# Minibinder mutations against a bacterial DUF2267 domain-containing protein

The target was a bacterial DUF2267 domain-containing protein.

Target sequence: MDYQIFLDSVKRLQFIRTADAADAAIKAVLGILASSMNREQAEKFVSKLPEPLTIKTLRSPQARPLDITIEEFFDEIGSEFKLNTGQAKKLVDTVFRLTKDAVGEETITEVEFDMPAEVAEELEAA

Starting binder sequence: MTVKEIRAARRRMNKAFKAGNYEEVERIYEEAVGEVEKSGLPEESKEEYKRAFRRFLDKIKPPQQ

Predicted structure:
């Protein structure tokens, strides 16, 4: 899957208007997701995403896995991009759906074991 | 064992963990790994899922004495 598909899909949201904003939003959502699992599983996951999405751009090498609820996930995104919870959820779900399409269901099923339960449930449902 | 069944087993383990039923967590783990081993999945896929169940089991531990 080409990264332009990610950008185009996110730009269809009424509250994301530019490619630069879409790029920043995609990286923020996937940064939190990649940071919610250990580095080894994050590397496997990110290796199947299109350029320019890389482990170096998405996750700190020293970071311990984030232990967050899905509400905290939405709150972080909403705070960064000045979105209400409904908008943040739409953004996160859009990125999650694109990610599942790019990475494939088997890899997603495997990495769901390594993230917080609520995040895994949101990823599955998206 | 299907992706749907693998996800269901993970959810059952998490539910048992949240209820404090750590014996049930381990029982579900052993059942799920057994079903993966008996499945028609490629051997590489069986190994990856068994490792995933093991990592999850190790993550959801009972409170220590």
């Amino acid at each position: 899957m080409d990264y332009q598909i990610f950008l185009d899909s996110v730009k269809r949201l009424q509250f994301i208007r530019t490619a630069d904003a879409a790029d920043a939003a995609i990286k923020a959502v996937l940064g939190i997701l990649a940071s919610s699992m250990n580095r080894e599983q994050a590397e496997k996951f990110v290796s199947k995403l299109p350029e320019p999405l890389t482990i170096k751009t998405l996750r700190s090498p020293q970071a311990r896995p984030l232990d967050i609820t899905i509400e905290e996930f939405f709150d972080e995104i909403g705070s960064e991009f000045k979105l209400n919870t409904g908008q943040a959820k739409k953004l996160v779900d859009t990125v999650f759906r694109l990610t599942k399409d790019a990475v494939g269901e088997e890899t997603i099923t495997e990495v769901e074991f390594d993230m917080p339960a609520e995040v895994a449930e949101e990823l599955e449902a998206a | 064992m299907t992706v749907k069944e693998i996800r269901a087993a993970r959810r059952r383990m998490n539910k048992a963990f949240k209820a404090g039923n750590y014996e049930e967590v381990e029982r579900i783990y052993e059942e799920a790994v057994g079903e993966v081993e008996k499945s028609g999945l490629p051997e590489e896929s069986k190994e990856e899922y068994k490792r995933a169940f093991r990592r999850f089991l190790d993550k959801i531990k009972p409170p220590q004495q």

All structures and changes in binding described here were computed, not measured.

## Helix 1 and the far end of helix 3

Consider p.Val3Leu, which was predicted to leave binding about the same. Early in the binder's first helix, valine lay against target Glu105 and Thr109, and the longer leucine also reached Glu106. The extra contact brought no clear benefit, so the starting binder remained the parent sequence.

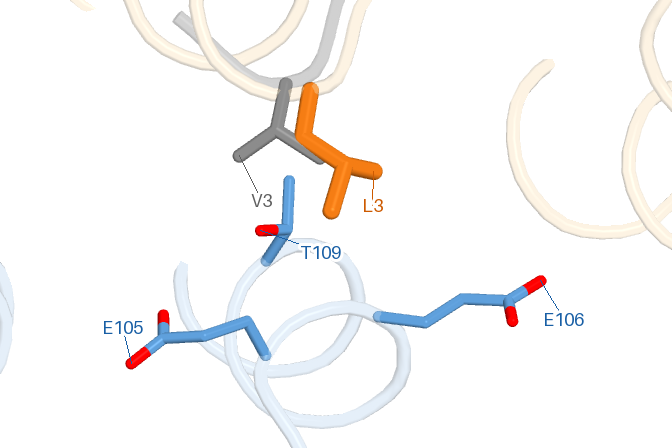
The p.Val3Leu mutation beside target Glu105, Glu106 and Thr109, with the old side chain gray, the new one orange and target residues blue. In every panel, a dashed line is a polar contact in that particular model; the text counts only contacts that most of the models share.

The sequence containing p.Lys59Arg was predicted to bind more tightly, and it became the parent sequence. Both side chains, late in binder helix 3, hydrogen-bonded to the backbone of target Phe113 and Met115. The partners did not change, but arginine's broad guanidinium group may have met the backbone oxygens with better geometry.

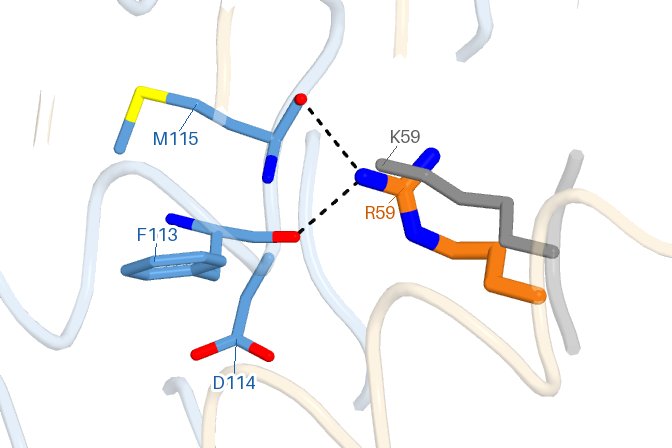
The p.Lys59Arg mutation with target Phe113, Asp114 and Met115.

## Around target Glu106 and Thr109

Predicted binding by the p.Ser45Arg variant trailed that of the parent sequence. Serine in binder helix 3 hydrogen-bonded to target Glu106, whereas arginine leaned on that glutamate and formed a salt bridge. The contacts did not explain the loss, although exposed salt bridges often repay little of the cost of shedding water and fixing a flexible side chain.

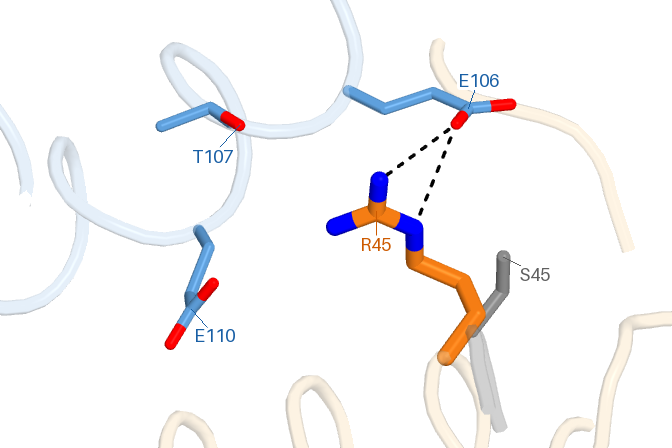
The p.Ser45Arg mutation with target Glu106, Thr107 and Glu110.

After p.Ser45Arg + p.Tyr49Phe, the modelled binder held on much more loosely than the parent sequence. Arg45 again paired with target Glu106. One helical turn along, binder Tyr49 had covered target Glu106, Thr109 and Glu110, but phenylalanine kept only Thr109 and Glu110. This design did not show how phenylalanine would fare without the neighboring arginine.

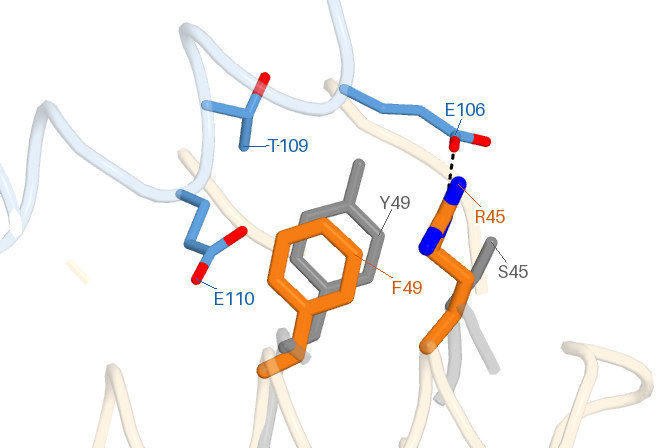
The p.Ser45Arg + p.Tyr49Phe mutations with target Glu106, Thr109 and Glu110.

The combination p.Arg7Asn + p.Ser45Thr + p.Tyr49Glu made predicted binding far worse. No reliable bound arrangement emerged, so the new contacts were unknown. Binder Arg7 had formed salt bridges with target Glu105 and Glu112, which neutral asparagine could not replace. Threonine added a branch at the Ser45 hydrogen bond, and Glu49 swapped a ring for negative charge facing an acidic surface. Any of these could have contributed.

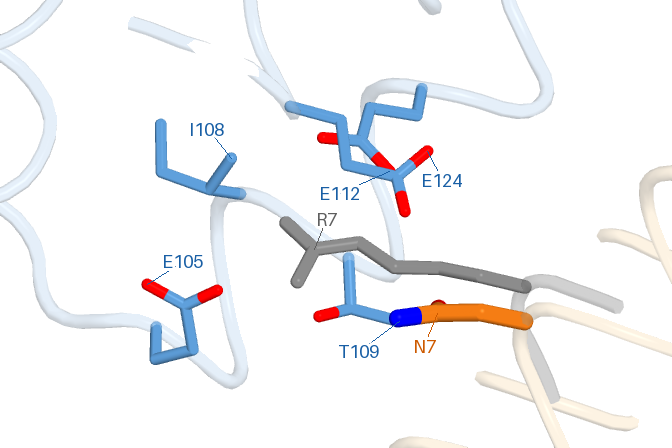
The p.Arg7Asn mutation, laid onto the parent sequence's pose, with target Glu105, Ile108, Thr109, Glu112 and Glu124.

Consider p.Ile6Val + p.Ser45Arg + p.Tyr49Phe, which greatly weakened computed binding. The smaller valine in helix 1 still touched target Thr109 and Phe113. Binder Arg45 paired with target Glu106 and Glu110, while Phe49 again missed Glu106. The other two mutations had already fared badly together, so little could be concluded about valine.

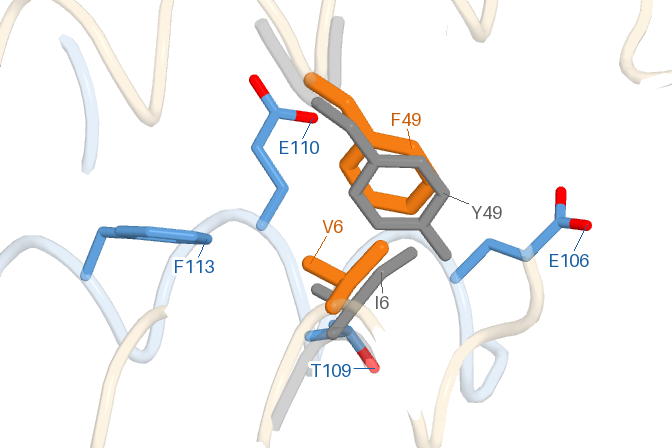
The p.Ile6Val + p.Tyr49Phe mutations with target Glu106, Thr109, Glu110 and Phe113.

## The charged rim and target Phe113

The sequence containing p.Arg11Gln + p.Arg59Lys was predicted to bind far more loosely. In binder helix 1, glutamine reduced a salt bridge with target Glu124 to a hydrogen bond. Lys59 kept the backbone bond to target Phe113 but lost the one to Met115. The reversion undid an earlier gain, and losing the charge at position 11 may have added to the cost.

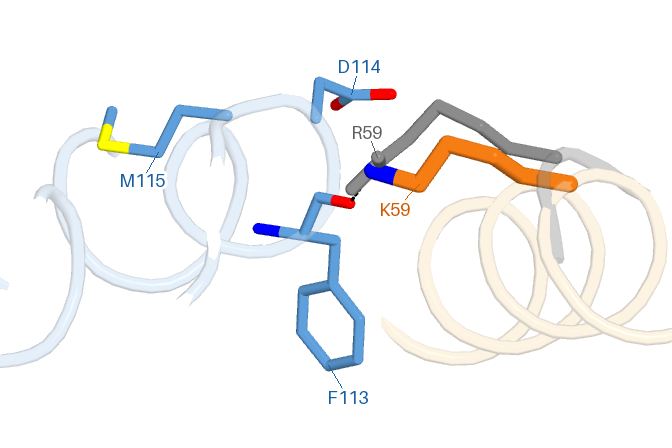
The p.Arg59Lys mutation with target Phe113, Asp114 and Met115.

Computed binding by the p.Val3Leu variant, now made alongside Arg59, resembled that of the parent sequence. Leucine once more added target Glu106 to valine's contacts with Glu105 and Thr109. The position apparently had room for a larger side chain without needing one, and valine stayed.

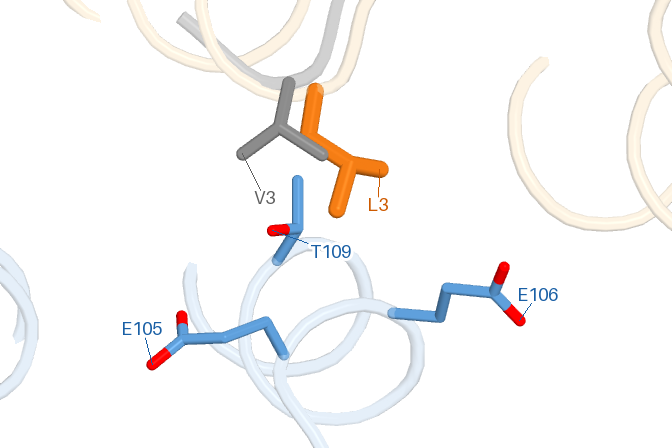
The p.Val3Leu mutation with target Glu105, Glu106 and Thr109.

After p.Arg7Lys + p.Phe56Trp + p.Arg59Tyr, the predicted hold on the target was much looser, and the complex could not be modelled with confidence. Lysine kept the charge of binder Arg7 but lacked its forked tip, which had engaged target Glu105 and Glu112. Tryptophan enlarged a ring resting on target Phe113, and tyrosine replaced the arginine that bonded to the target backbone. Their effects could not be separated.

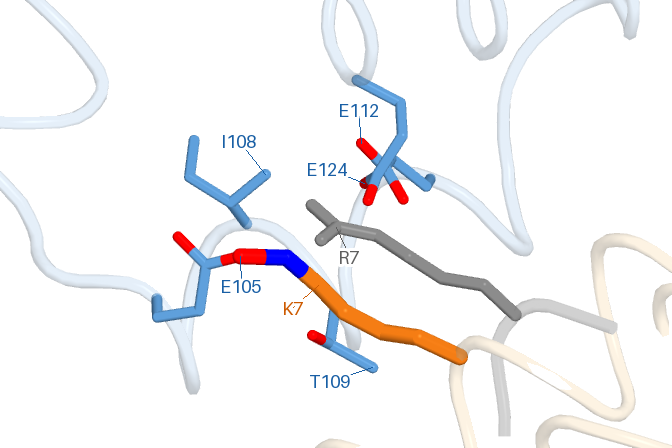
The p.Arg7Lys mutation with target Glu105, Ile108, Thr109, Glu112 and Glu124.

On its own, p.Phe56Leu made the binder far worse in predicted binding. Leucine in helix 3 still touched target Phe113, but binder Arg59 lost its backbone bonds to Phe113 and Met115, and Arg55 no longer rested on target Gln41. New contacts from binder Asn14 and Tyr49 did not compensate. The aromatic ring probably both fitted Phe113 better and helped seat this end of the helix.

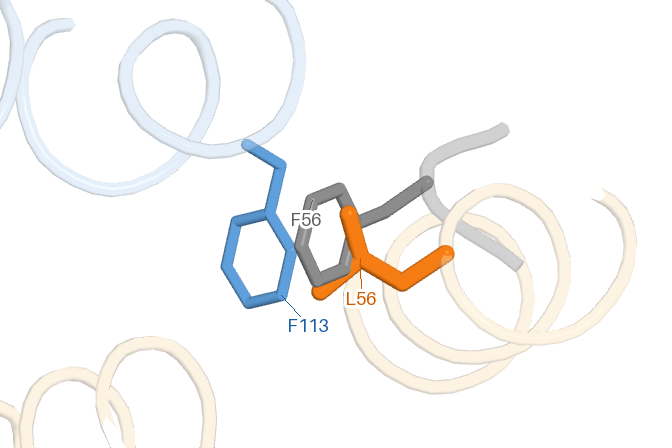
The p.Phe56Leu mutation against target Phe113.

## The face of helix 3

Consider p.Val3Leu + p.Tyr49Phe, which improved predicted binding and became the new parent sequence. Leu3 reached target Glu106 as before. With serine at binder position 45, Phe49 retained tyrosine's contacts with target Glu106, Thr109 and Glu110. Since leucine alone had been neutral, the gain pointed to phenylalanine, by itself or with leucine's help. Removing the hydroxyl may have made the ring easier to bury.

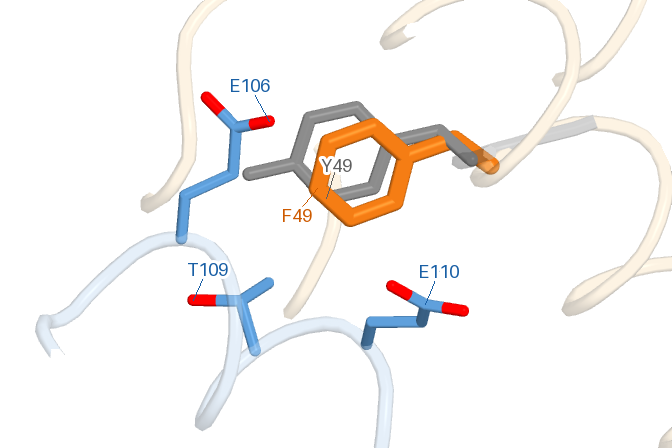
The p.Tyr49Phe mutation with target Glu106, Thr109 and Glu110.

The sequence containing p.Ser45Glu + p.Phe49Tyr bound much more loosely in the prediction. Glu45 gave up serine's hydrogen bond to target Glu106 and found no lasting partner, plausibly because the nearby acids repelled it. The restored tyrosine touched target Thr109 and Glu110 but not Glu106, so both mutations were suspects.

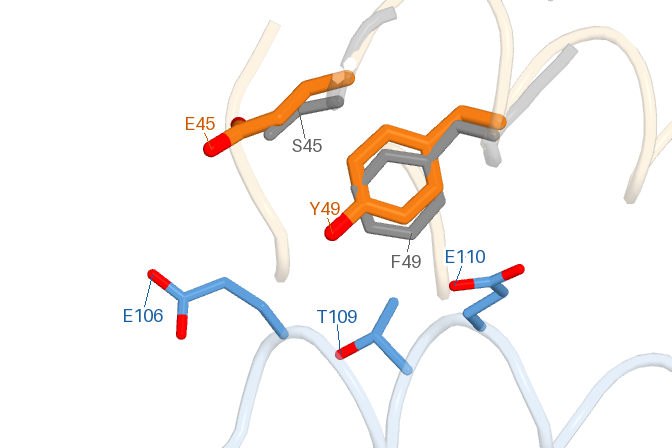
The p.Ser45Glu + p.Phe49Tyr mutations with target Glu106, Thr109 and Glu110.

Predicted binding by the p.Ala52Leu + p.Phe56Leu variant fell short of the parent sequence. Both leucines touched target Phe113, and Leu52 also reached Glu110, which alanine had not. Among other shifts, binder Arg55 lost its hydrogen bond to target Gln41. The drop was milder than with p.Phe56Leu alone, so added bulk may have partly replaced the ring, though the parent sequences differed.

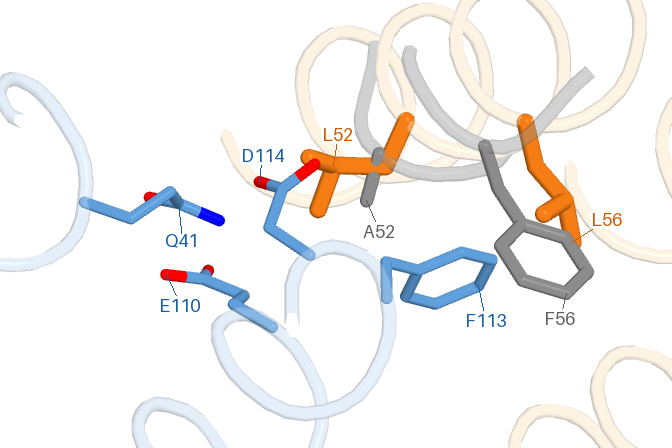
The p.Ala52Leu + p.Phe56Leu mutations with target Gln41, Glu110, Phe113 and Asp114.

After p.Phe49Leu + p.Phe56His, the binder was expected to hold on far more loosely, and no trustworthy placement was found. One phenylalanine had covered target Thr109 and its neighboring glutamates, and the other had met target Phe113. Smaller leucine and more polar histidine presumably left too little well-fitted hydrophobic surface.

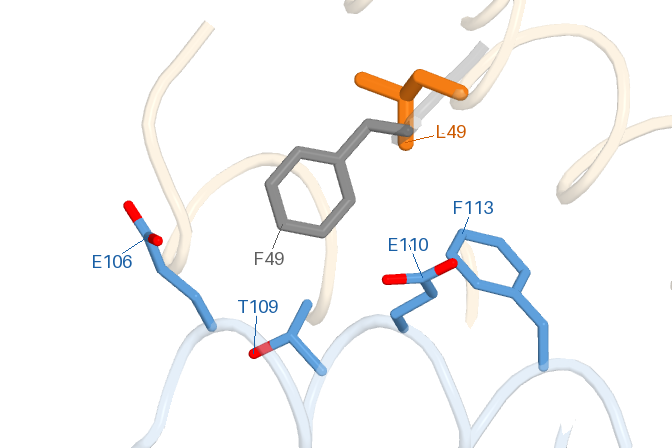
The p.Phe49Leu mutation with target Glu106, Thr109, Glu110 and Phe113.

## The near end of helix 3 and its surroundings

Together, p.Leu41Phe + p.Glu48Ala + p.Arg51Asp gave better predicted binding, and all were carried into the parent sequence. Binder Glu48 had formed a salt bridge with target Lys44 but also sat close to target Glu106 and Glu110. Alanine removed both the attraction and the repulsion, and only grazed Glu110. Phe41, in a binder loop, brushed target Glu106 where leucine had made no lasting contact. Neither residue at position 51 engaged the target steadily. Relief of repulsion was a plausible explanation, but no design isolated it.

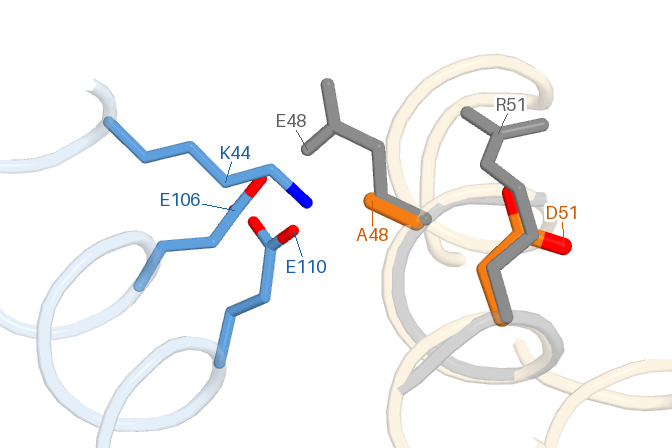
The p.Glu48Ala + p.Arg51Asp mutations with target Lys44, Glu106 and Glu110.

Consider p.Asn14Tyr + p.Phe49Val, which sharply worsened predicted binding. Tyrosine in binder helix 1 settled against target Ala117, which asparagine had only skimmed. Valine, however, lost phenylalanine's contacts with target Glu106, Thr109 and Glu110, and binder Arg7 lost a hydrogen bond to Thr109. The missing ring was the likelier cause, though tyrosine was not tested alone.

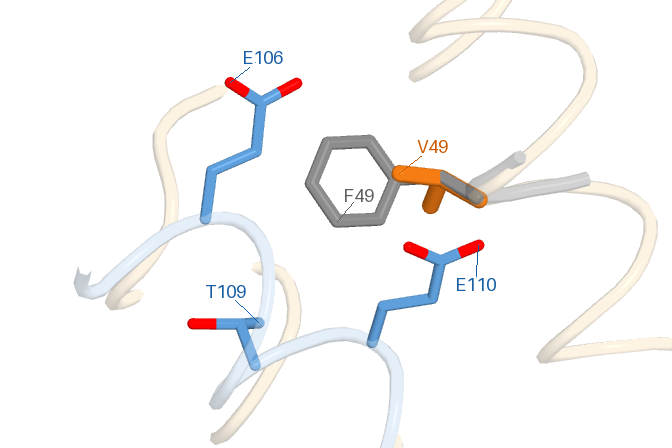
The p.Phe49Val mutation with target Glu106, Thr109 and Glu110.

The sequence containing p.Lys4Glu + p.Ser45Arg was predicted to bind about as tightly as the parent sequence and was not kept. Neither residue at binder position 4 made steady target contact. Arg45 replaced serine's hydrogen bond with salt bridges to target Glu106 and Glu110, but approached the positive target Lys48, while binder Phe49 lost contact with Glu106. Arginine's effect therefore seemed to depend on the surrounding sequence.

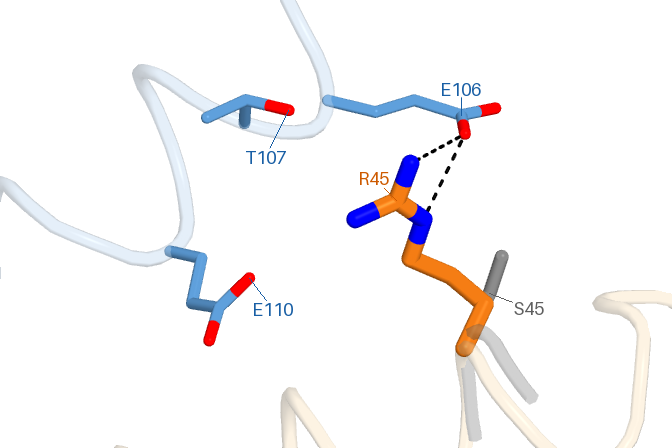
The p.Ser45Arg mutation with target Glu106, Thr107 and Glu110.

## What this target wanted from a binder

The best design carried p.Val3Leu + p.Leu41Phe + p.Glu48Ala + p.Tyr49Phe + p.Arg51Asp + p.Lys59Arg. Its interface was modelled confidently, and its predicted binding was far better than that of the starting binder.

Final binder sequence: MTLKEIRAARRRMNKAFKAGNYEEVERIYEEAVGEVEKSGFPEESKEAFKDAFRRFLDRIKPPQQ

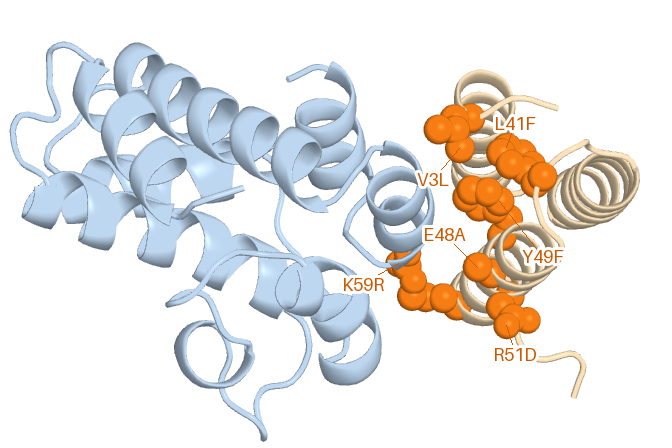
The final complex, with the target pale blue, the binder pale orange and side chains that differ from the start shown as orange spheres.

The predictions favored a hydrophobic center over target Thr109 and Phe113. Binder Phe49 covered Thr109, flanked by Leu3, while Ile6, Ala52, Phe53 and Phe56 gathered around Phe113. Phenylalanine was preferred at positions 49 and 56, and every design that put a smaller or charged residue at either lost ground.

Around that center, the favored models placed binder Arg7, Arg10 and Arg11 against the acidic patch of target Glu105, Glu112 and Glu124. Binder Arg55 met target Gln41 and Asp114, and Arg59 bonded to the Phe113 backbone. Only at position 59 was the preference for arginine isolated.

Near target Glu106 and Glu110, the predictions favored small, neutral side chains, namely binder Ser45 and, less certainly, Ala48. They argued against acids facing that patch, and against assuming that an extra salt bridge would help, since no design with Arg45 improved on its parent sequence.